# Reading an antibody interface on a PIN domain protein

The surface this antibody Fv covers is a stretch of helices and loops on a PIN domain-containing protein from Lentisphaerota, where hydrophobic side chains lie among acidic and basic ones. All structures and binding changes described here are computed predictions, not experimental observations.

Target sequence: MLLMDTCALIWLVEDLNSLGSSAKSSIAGSPDSLHISAISALEISLLATKKRIILPMEPFKWYSEAIKLHGITELPVTGEIAALSGKLPMIHKDPCDRIIIATAMLHKMKILTADDAFRKYEGVKVVW

Starting design: VH: DVQLVESGGGLVQPGGSRKLSCSASGFTISLYKVHWVRQAPEKGLEWVAYIDKFGSETYYADTVKGRFTISRDDPKNTLFLQMTSLRSEDTAMYYCVRDGLGDDGGSMAFWGQGTTLTVSS VL: DIVMTQATSSVPVTPGESVSISCRSSKSVLTNNGVNFLYWFLQRPGQSPQLLIYRASNRFSGVPDRFSGSGSGTAFTLTISRLEAEDVGVYYCMQDLQPPITFGAGTKLELK

Backbone model:
């Protein structure tokens, strides 16, 4: 079971060549096991509003169509996930990254990310 | 191809200010952690600062904290290092450095060619 | 701060020989999940640094297989087998476990 970080979703849709080869192989080998946190929708919307990324359409529409096109399962941010994210070591200060990590821990998922800091969390497996 | 091109160096008086630029091509700078690393003449490497993906976090070495500010212009794919209260010990080659791409996953995998700052009377 | 120590500042070398460069950290850079946040760089004369080894033992793309990294925790070694003249320059180790990110002082390889 695979959980994408926000950058991985952006690259899957907009620039497949930026995905790591292990990430591509894992997606190809388990196409029905691809997940995203609902927090990534917030992150994408904020990035577009701040003009840190440029999308071809309204951010939530882009996100919704990306999920549908790639058969991605969205996971909600539950109170349990949010609470666990608050207990994580202060390796990441960004709440979005902490929620993605907590989601993977509770759902026992590997994380698709280029961010090596994810490898610093105990029990977190990274694919890229 | 991934490229980073630093500019904006030169001669500055002590106490002065300077803004270094890093122009990125072949990738979207906002999606990556990018560092500034410096090297004084005939000395080793010193990490200066980084900005995380999406600009979510910045971090500075104690030697520059309060004097240097990392910023960027994401539509122009450009990173900046704003330097104030410059001292002679800030004299160095300044490198813009991006973390790994794709399969390589490595810290500080891609380096620019550097721009030289000289702080002298 | 994690201090990175390269005890040897310079090593005279001859092409064809094998050379090892040591690096020690003041604190373990190994995480509980078995990852060493230790990196090796080469700076050839007049050039920018280039990454050789990431996470202690993995060669970066395009790095010849004569370069290998070993070690764990607080003690690390970069080994160059069958050294070539182009391998001269300054070798730095670096930790990226925690800020501030820190480099060793460097070990210079130079032709005899």
């Amino acid at each position: 079971m695979l959980l994408m970080d926000t950058c991985a979703l952006i690259w899957l849709v907009e620039d497949l060549n930026s995905l790591g080869s292990s990430a591509k192989s894992s997606i190809a080998g388990s196409p029905d096991s691809l997940h995203i946190s609902a927090i990534s929708a917030l992150e994408i919307s904020l990035l577009a509003t701040k003009k840190r990324i440029i999308l071809p359409m309204e951010p939530f529409k882009w996100y919704s169509e990306a999920i549908k096109l790639h058969g991605i399962t969205e996971l909600p941010v539950t109170g349990e996930i949010a609470a666990l994210s608050g207990k994580l070591p202060m390796i990441h200060k960004d709440p979005c990254d902490r929620i993605i990590i907590a989601t993977a821990m509770l759902h026992k998922m590997k994380i698709l990310t280029a961010d090596d800091a994810f490898r610093k969390y105990e029990g977190v497996k990274v694919v890229w | 191809d991934v490229q980073l091109v630093e500019s904006g160096g030169g001669l500055v008086q002590p106490g002065g200010s300077r803004k270094l630029s890093c122009s990125a091509s072949g990738f979207t700078i906002s999606l990556y952690k990018v560092h500034w690393v410096r090297q004084a003449p005939e000395k080793g490497l010193e990490w200066v600062a980084y900005i995380d993906k999406f600009g979510s976090e910045t971090y500075y070495a104690d030697t520059v904290k309060g004097r240097f500010t990392i910023s960027r212009d994401d539509p122009k794919n450009t990173l900046f290092l704003q330097m104030t209260s410059l001292r002679s010990e800030d004299t160095a080659m300044y490198y813009c450095v991006r973390d790994g791409l794709g399969d390589d996953g490595g810290s500080m995998a891609f380096w620019g060619q550097g721009t030289t700052l000289t702080v002298s009377s | 701060d994690i201090v990175m120590t390269q005890a040897t500042s310079s090593v005279p070398v001859t092409p064809g020989e094998s050379v090892s460069i040591s690096c020690r950290s003041s604190k373990s850079v190994l995480t509980n999940n078995g990852v060493n946040f230790l990196y090796w760089f080469l700076q050839r004369p007049g050039q920018s640094p280039q990454l050789l080894i990431y996470r202690a033992s993995n060669r970066f793309s395009g790095v010849p297989d004569r370069f290998s990294g070993s070690g764990s925790g607080t003690a690390f070694t970069l080994t160059i087998s069958r050294l070539e003249a182009e391998d001269v320059g300054v070798y730095y180790c670096m930790q990226d476990l925690q800020p501030p990110i820190t480099f060793g002082a460097g070990t210079k390889l130079e032709l005899k």

Residues are numbered sequentially along each chain, without an antibody numbering scheme. Binder residues are marked heavy or light, and each trial is made on the running best and compared with it.

## Trial 1

Is there any binding benefit from heavy p.Leu31Trp / light p.Arg55Trp?

Result: None; the pair is a predicted liability and is dropped. In CDR-H1, heavy Leu31 rests against target Cys7, Ile10 and Trp11, and tryptophan loses Cys7. In CDR-L2, light Trp55 lies against target Asp116 and Arg119 but cannot form arginine's salt bridge to Asp116. Heavy Ser30 and Tyr32 also lose packing. Either edit could be responsible.

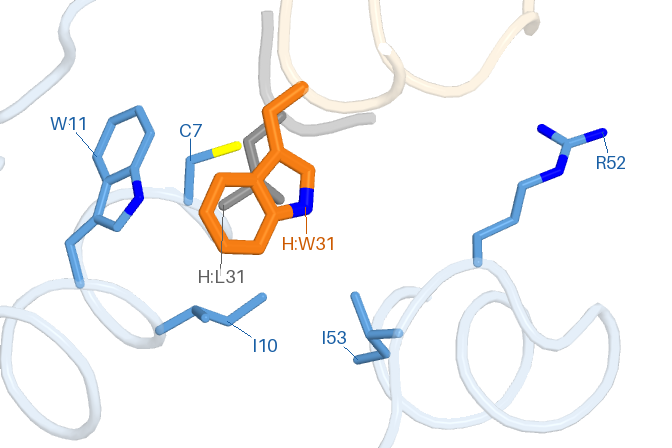
Heavy p.Leu31Trp near target Cys7, Ile10 and Trp11, with the old side chain gray, the new one orange and target residues blue. Dashes in these pictures mark polar contacts in a single prediction; the text goes by what most predictions agree on, which may be fewer bonds.

## Trial 2

Would you keep the heavy p.Leu101Phe variant or drop it?

Result: Either way, predicted binding hardly shifts, so the starting design stays. This CDR-H3 leucine only grazes target Ser18. Phenylalanine sits more firmly against it, but a small polar residue probably offers an aromatic ring little to bury.

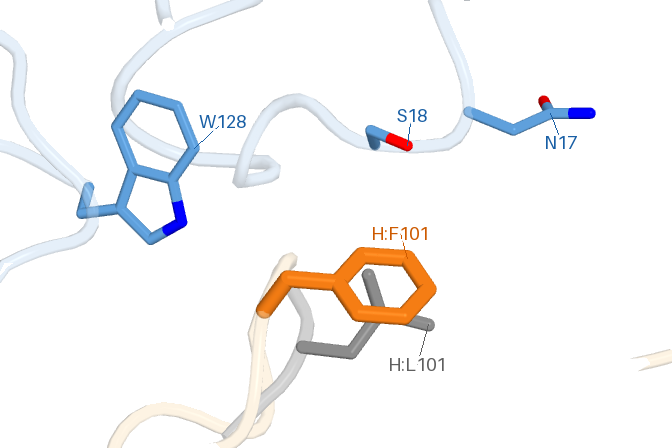
Heavy p.Leu101Phe with target Asn17, Ser18 and Trp128.

## Trial 3

Would heavy p.Leu31Phe be likely to compromise the binder's hold on the target?

Result: Unlikely; the hold is predicted to tighten, and this becomes the running best. Phenylalanine keeps leucine's contacts with target Cys7, Ile10 and Trp11 and also reaches Ile53. The ring seems to cover this hydrophobic patch more completely, outweighing some packing lost by heavy Ser30 and Phe54.

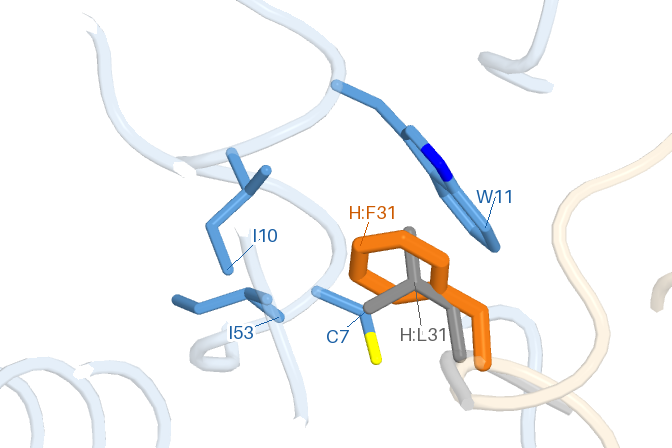
Heavy p.Leu31Phe with target Cys7, Ile10, Trp11 and Ile53.

## Trial 4

Does heavy p.Glu57Leu / p.Leu101Ile render the binder less effective at binding the target?

Result: Yes, it is modelled as less effective, and neither edit is kept. Heavy Glu57, in CDR-H2, lies along target His92 and Lys93 and hydrogen-bonds to the backbone of Lys93 and Asp94. Leucine has no polar group for those bonds and retains only the packing on Lys93. Heavy Leu101 now touches target Trp11 and Ala114, as does its replacement. Losing the glutamate is therefore the likelier cause, though it is not tested alone.

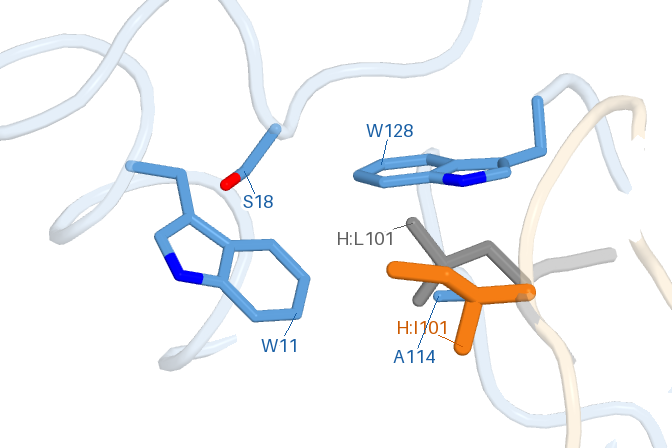
Heavy p.Leu101Ile with target Trp11, Ser18, Ala114 and Trp128.

## Trial 5

Does heavy p.Leu101Lys / light p.Asn32Ser make the binder bind the target better?

Result: Yes, predicted binding goes up, and both edits enter the running best. Heavy Lys101 gives up leucine's contact with target Trp11 in this model, keeps Ala114, and hydrogen-bonds to the side chain and backbone of Ser18. A long chain with a polar tip plausibly suits this mixed surface. In CDR-L1, light Asn32 packs against and hydrogen-bonds to target Glu122, which serine scarcely reaches. The contacts point toward the lysine, but the credit cannot be separated.

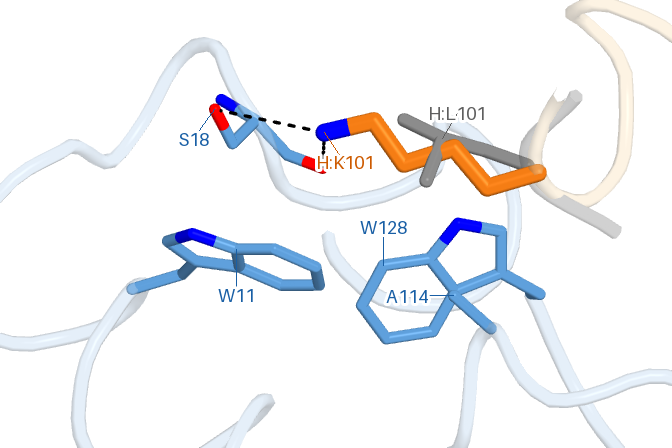
Heavy p.Leu101Lys with target Trp11, Ser18, Ala114 and Trp128.

## Trial 6

Does light p.Ser32Thr reduce the binder's affinity for the target?

Result: No, computed affinity stays about the same, and serine remains. Both side chains merely brush target Glu122, so threonine's extra methyl group appears to have little to do.

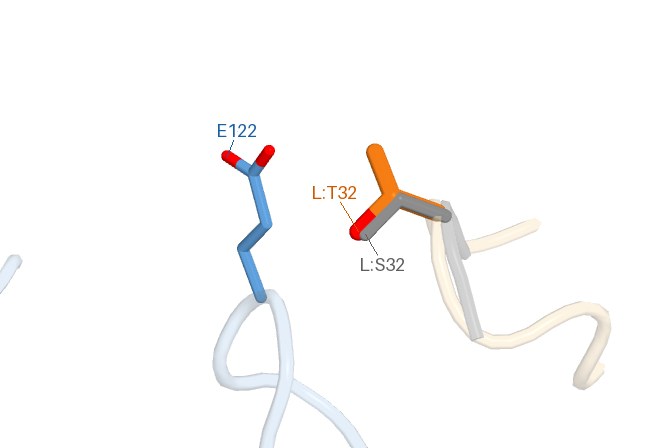
Light p.Ser32Thr beside target Glu122.

## Trial 7

Is there any binding benefit from heavy p.Gly102Pro?

Result: Yes, a predicted benefit, and the edit is carried forward. Glycine at this CDR-H3 position makes only faint contact with target Ala114 and Trp128. Proline's ring settles against both and against Asp116. It probably fills an empty space, and its restricted backbone may also steady the loop.

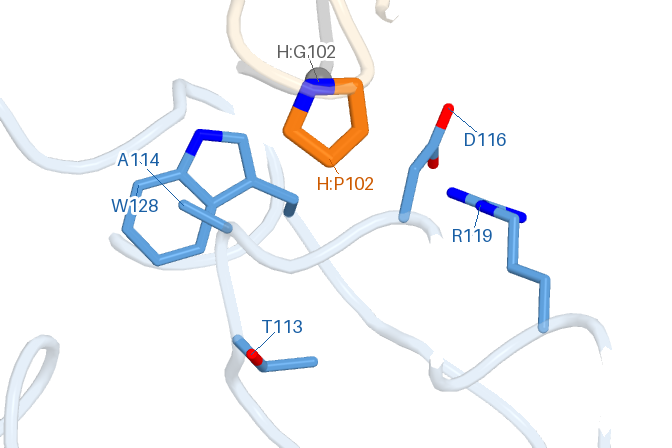
Heavy p.Gly102Pro with target Ala114, Asp116 and Trp128.

## Trial 8

Would you keep the heavy p.Phe54Thr variant or drop it?

Result: Drop it; predicted binding suffers badly. Heavy Phe54 reaches from CDR-H2 to target Cys7, Glu43 and Leu47, while threonine touches only Leu47 among these. Nearby, heavy Ser56 loses target Asp94. The backbone hydrogen bond from heavy position 54 to target Arg52 survives, suggesting that the ring's packing is what is missed.

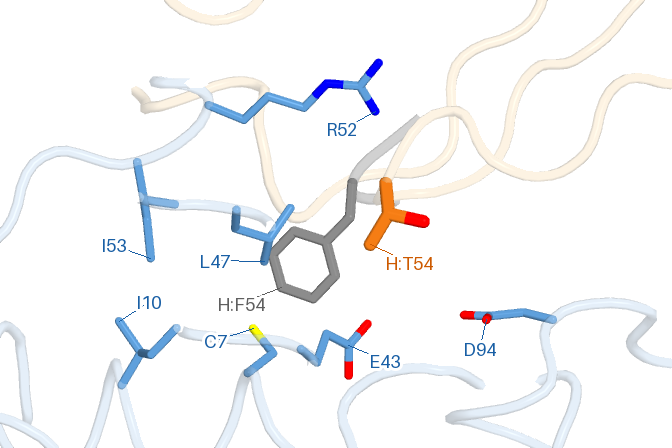
Heavy p.Phe54Thr with target Cys7, Glu43, Leu47 and Arg52.

## Trial 9

Would heavy p.Ser30Lys be likely to compromise the binder's hold on the target?

Result: Yes, the modelled hold weakens, so serine stays. In CDR-H1, heavy Ser30 hydrogen-bonds to the backbone of target Arg52. Lysine trades this for a salt bridge with target Glu14. Heavy Phe54 also loses its own bond to Arg52 and its contact with Glu43, and heavy Lys53 shifts its packing from target Asp115 to Cys7. The new charge pair apparently cannot repay this disturbance.

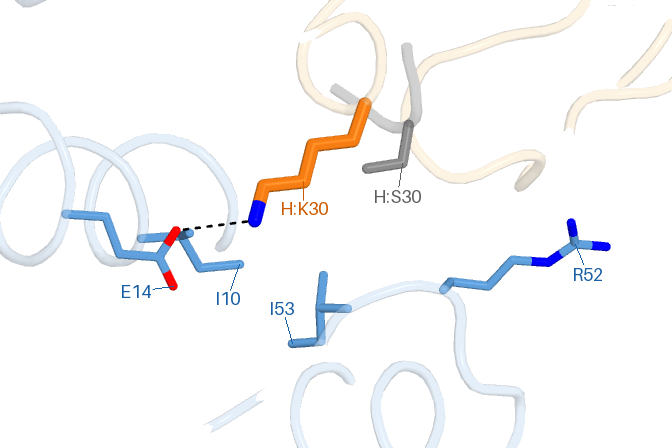
Heavy p.Ser30Lys with target Glu14 and Arg52.

## Trial 10

Does heavy p.Pro102Arg render the binder less effective at binding the target?

Result: Yes, it is predicted to be less effective, and proline stays. Arginine leaves proline's site on target Ala114, Asp116 and Trp128 for Ser18 and Gly20, bringing its positive charge near target Lys24. Heavy Asp103 and light Phe37 gain contacts, but heavy Phe31, Lys53 and Lys101 lose some. The vacated site and the charge repulsion probably both contribute.

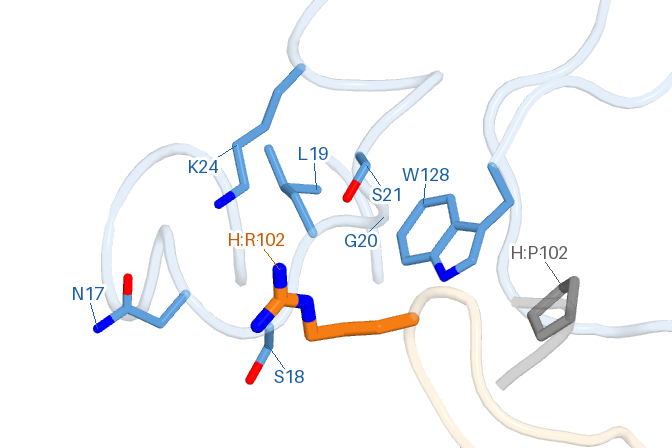
Heavy p.Pro102Arg with target Ser18, Gly20, Lys24 and Trp128, the old binder laid onto the new pose.

## Trial 11

Does heavy p.Gly106Leu make the binder bind the target better?

Result: No, predicted binding is far worse, and the edit is rejected. This CDR-H3 glycine just skims target Asp116, and leucine finds no lasting contact. Heavy Lys101 loses its bond to the target Ser18 backbone and the packing it has regained on Trp11. Gains elsewhere, including a salt bridge from heavy Asp74 to target Arg52, do not compensate. The loop may need glycine's small size or backbone freedom to seat itself.

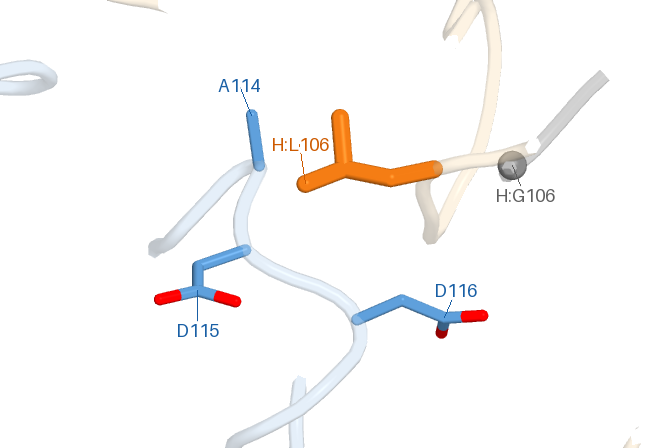
Heavy p.Gly106Leu with target Ala114, Asp115 and Asp116.

## Trial 12

Does heavy p.Phe31Leu reduce the binder's affinity for the target?

Result: Yes, computed affinity falls sharply, so phenylalanine stays. The restored leucine touches only target Trp11, giving up Cys7, Ile10 and Ile53. It covers less than it does in the starting design, which may explain why this loss exceeds the gain in trial 3.

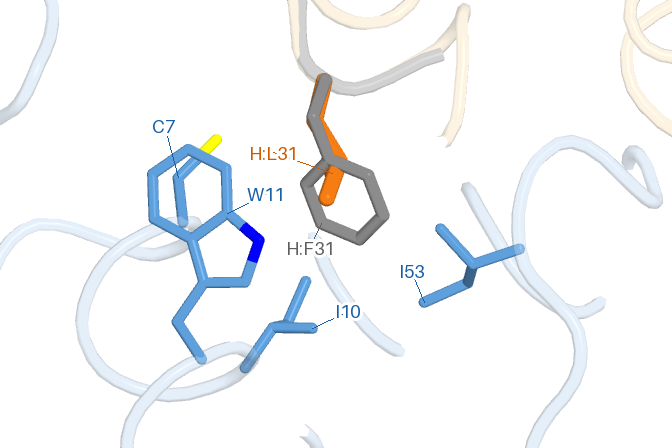
Heavy p.Phe31Leu with target Cys7, Ile10, Trp11 and Ile53.

## Trial 13

Is there any binding benefit from light p.Leu97Pro?

Result: None; it is a predicted liability and is set aside. Either residue at this CDR-L3 position hydrogen-bonds through its backbone to target Lys120. With proline, light Asp96 even gains a salt bridge to Lys120, and light Ser32 and Phe37 add packing. The contacts do not explain the decline.

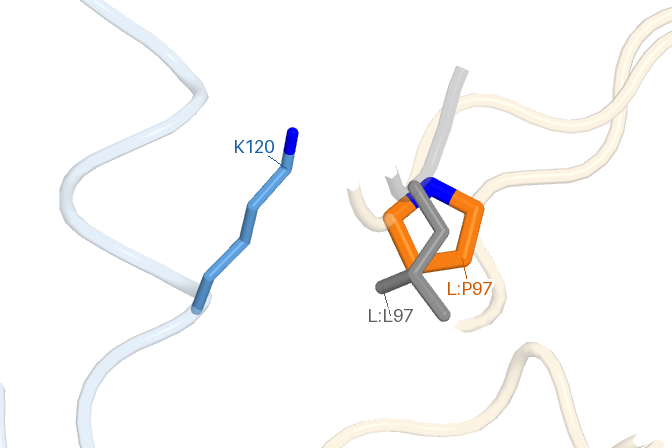
Light p.Leu97Pro beside target Lys120.

## Trial 14

Would you keep the light p.Ser32Ile variant or drop it?

Result: Drop it; modelled binding suffers. Isoleucine presses against target Glu122, which serine hardly meets. A larger, purely nonpolar side chain may shield the carboxylate from water without offering it a partner. That would fit the tolerance for small, polar threonine.

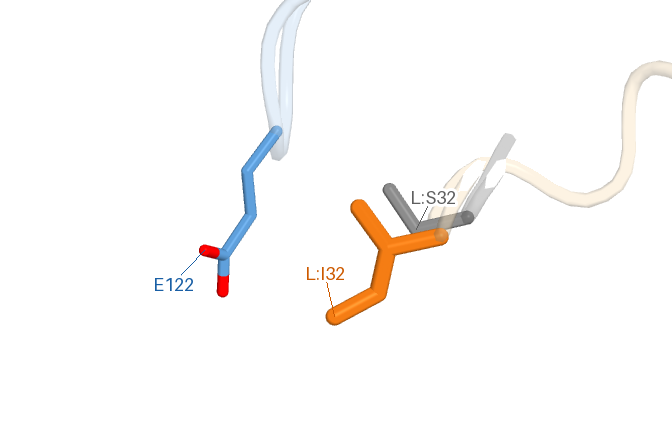
Light p.Ser32Ile beside target Glu122.

## Trial 15

Would heavy p.Phe31Ile be likely to compromise the binder's hold on the target?

Result: Yes, the predicted hold is much weaker, and phenylalanine is retained. Isoleucine keeps target Cys7 and Trp11 but misses Ile10 and Ile53. Heavy Ser30 loses its bond to target Arg52, and heavy Lys53 and Phe54 lose some packing. Hydrophobicity alone seems insufficient here without the ring's reach and shape.

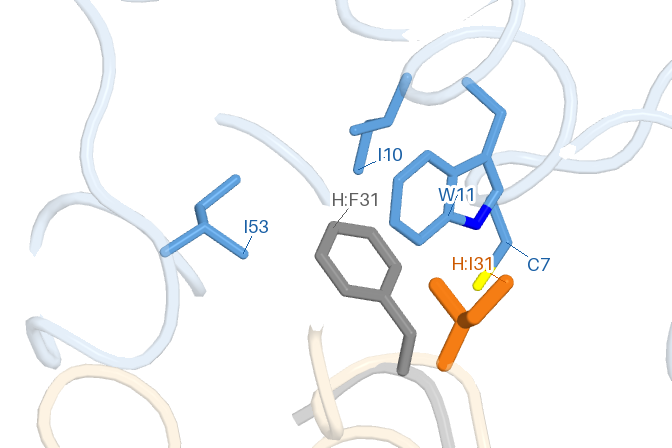
Heavy p.Phe31Ile with target Cys7, Ile10, Trp11 and Ile53.

## Trial 16

Does heavy p.Tyr32Trp render the binder less effective at binding the target?

Result: Yes, it is computed to be less effective, so tyrosine stays. Both CDR-H1 side chains lie against target Trp11. With tryptophan, however, heavy Lys101 loses target Trp11 and its bond to the Ser18 backbone. Light Thr31 also loses target Lys120, while light Phe37 gains Arg119. The larger ring may crowd CDR-H3.

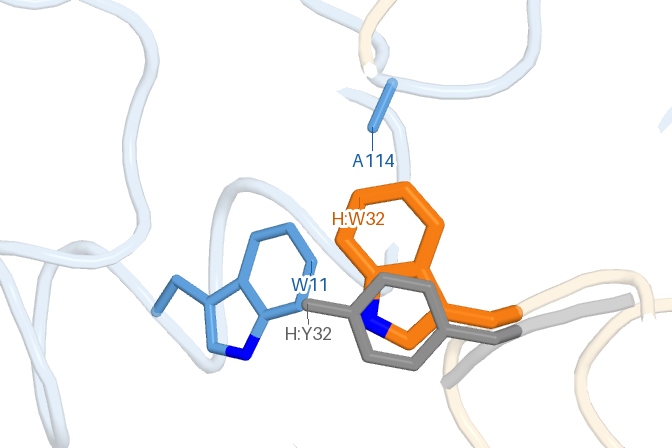
Heavy p.Tyr32Trp with target Trp11 and Ala114.

## What this target wants from a binder

The overall best design comes from trial 7 and carries heavy p.Leu31Phe / p.Leu101Lys / p.Gly102Pro / light p.Asn32Ser. It is predicted to bind far better than the starting design, with a confidently modelled interface.

Final design: VH: DVQLVESGGGLVQPGGSRKLSCSASGFTISFYKVHWVRQAPEKGLEWVAYIDKFGSETYYADTVKGRFTISRDDPKNTLFLQMTSLRSEDTAMYYCVRDGKPDDGGSMAFWGQGTTLTVSS VL: DIVMTQATSSVPVTPGESVSISCRSSKSVLTSNGVNFLYWFLQRPGQSPQLLIYRASNRFSGVPDRFSGSGSGTAFTLTISRLEAEDVGVYYCMQDLQPPITFGAGTKLELK

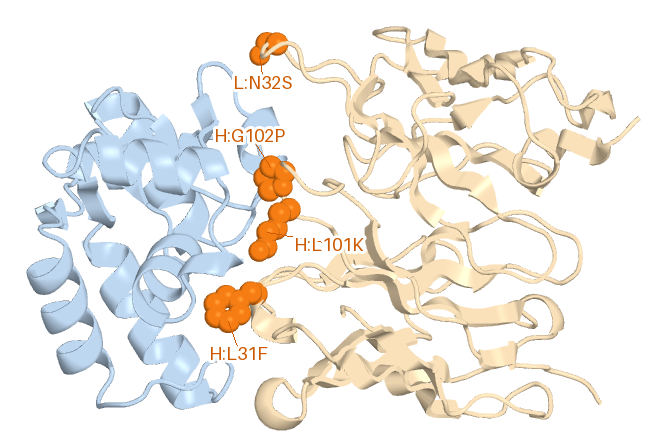
The whole final complex, with the target pale blue, the binder pale orange and side chains that differ from the start as orange spheres.

The predictions favor phenylalanine at heavy 31, spanning target Cys7, Ile10, Trp11 and Ile53, and at heavy 54, against Cys7, Glu43 and Leu47. Smaller replacements are costly at both. Alongside, they favor heavy Tyr32 on target Trp11 and heavy Ser30 bonded to the Arg52 backbone.

In CDR-H3, they favor compact proline at heavy 102 against target Ala114, Asp116 and Trp128, and glycine at heavy 106. Heavy Lys101, bonded to target Ser18, and a small polar residue at light 32 are supported as a pair.

Polar contacts complete the modelled interface. Heavy Lys53 pairs with target Asp97 and Asp115, heavy Glu57 bonds to the Lys93 and Asp94 backbone, and light Arg55 pairs with Asp116. Light Asn33 bonds to the target backbone around Tyr121, and the backbones of light Asp96 and Leu97 bond to Lys120. None of these polar side chains is edited in isolation, so their individual worth is uncertain.

The predictions argue against long basic side chains at heavy 30 and 102, added bulk at heavy 32 and 106, isoleucine at light 32 and proline at light 97. They also warn against gaining a new contact at the cost of unseating the ones around it.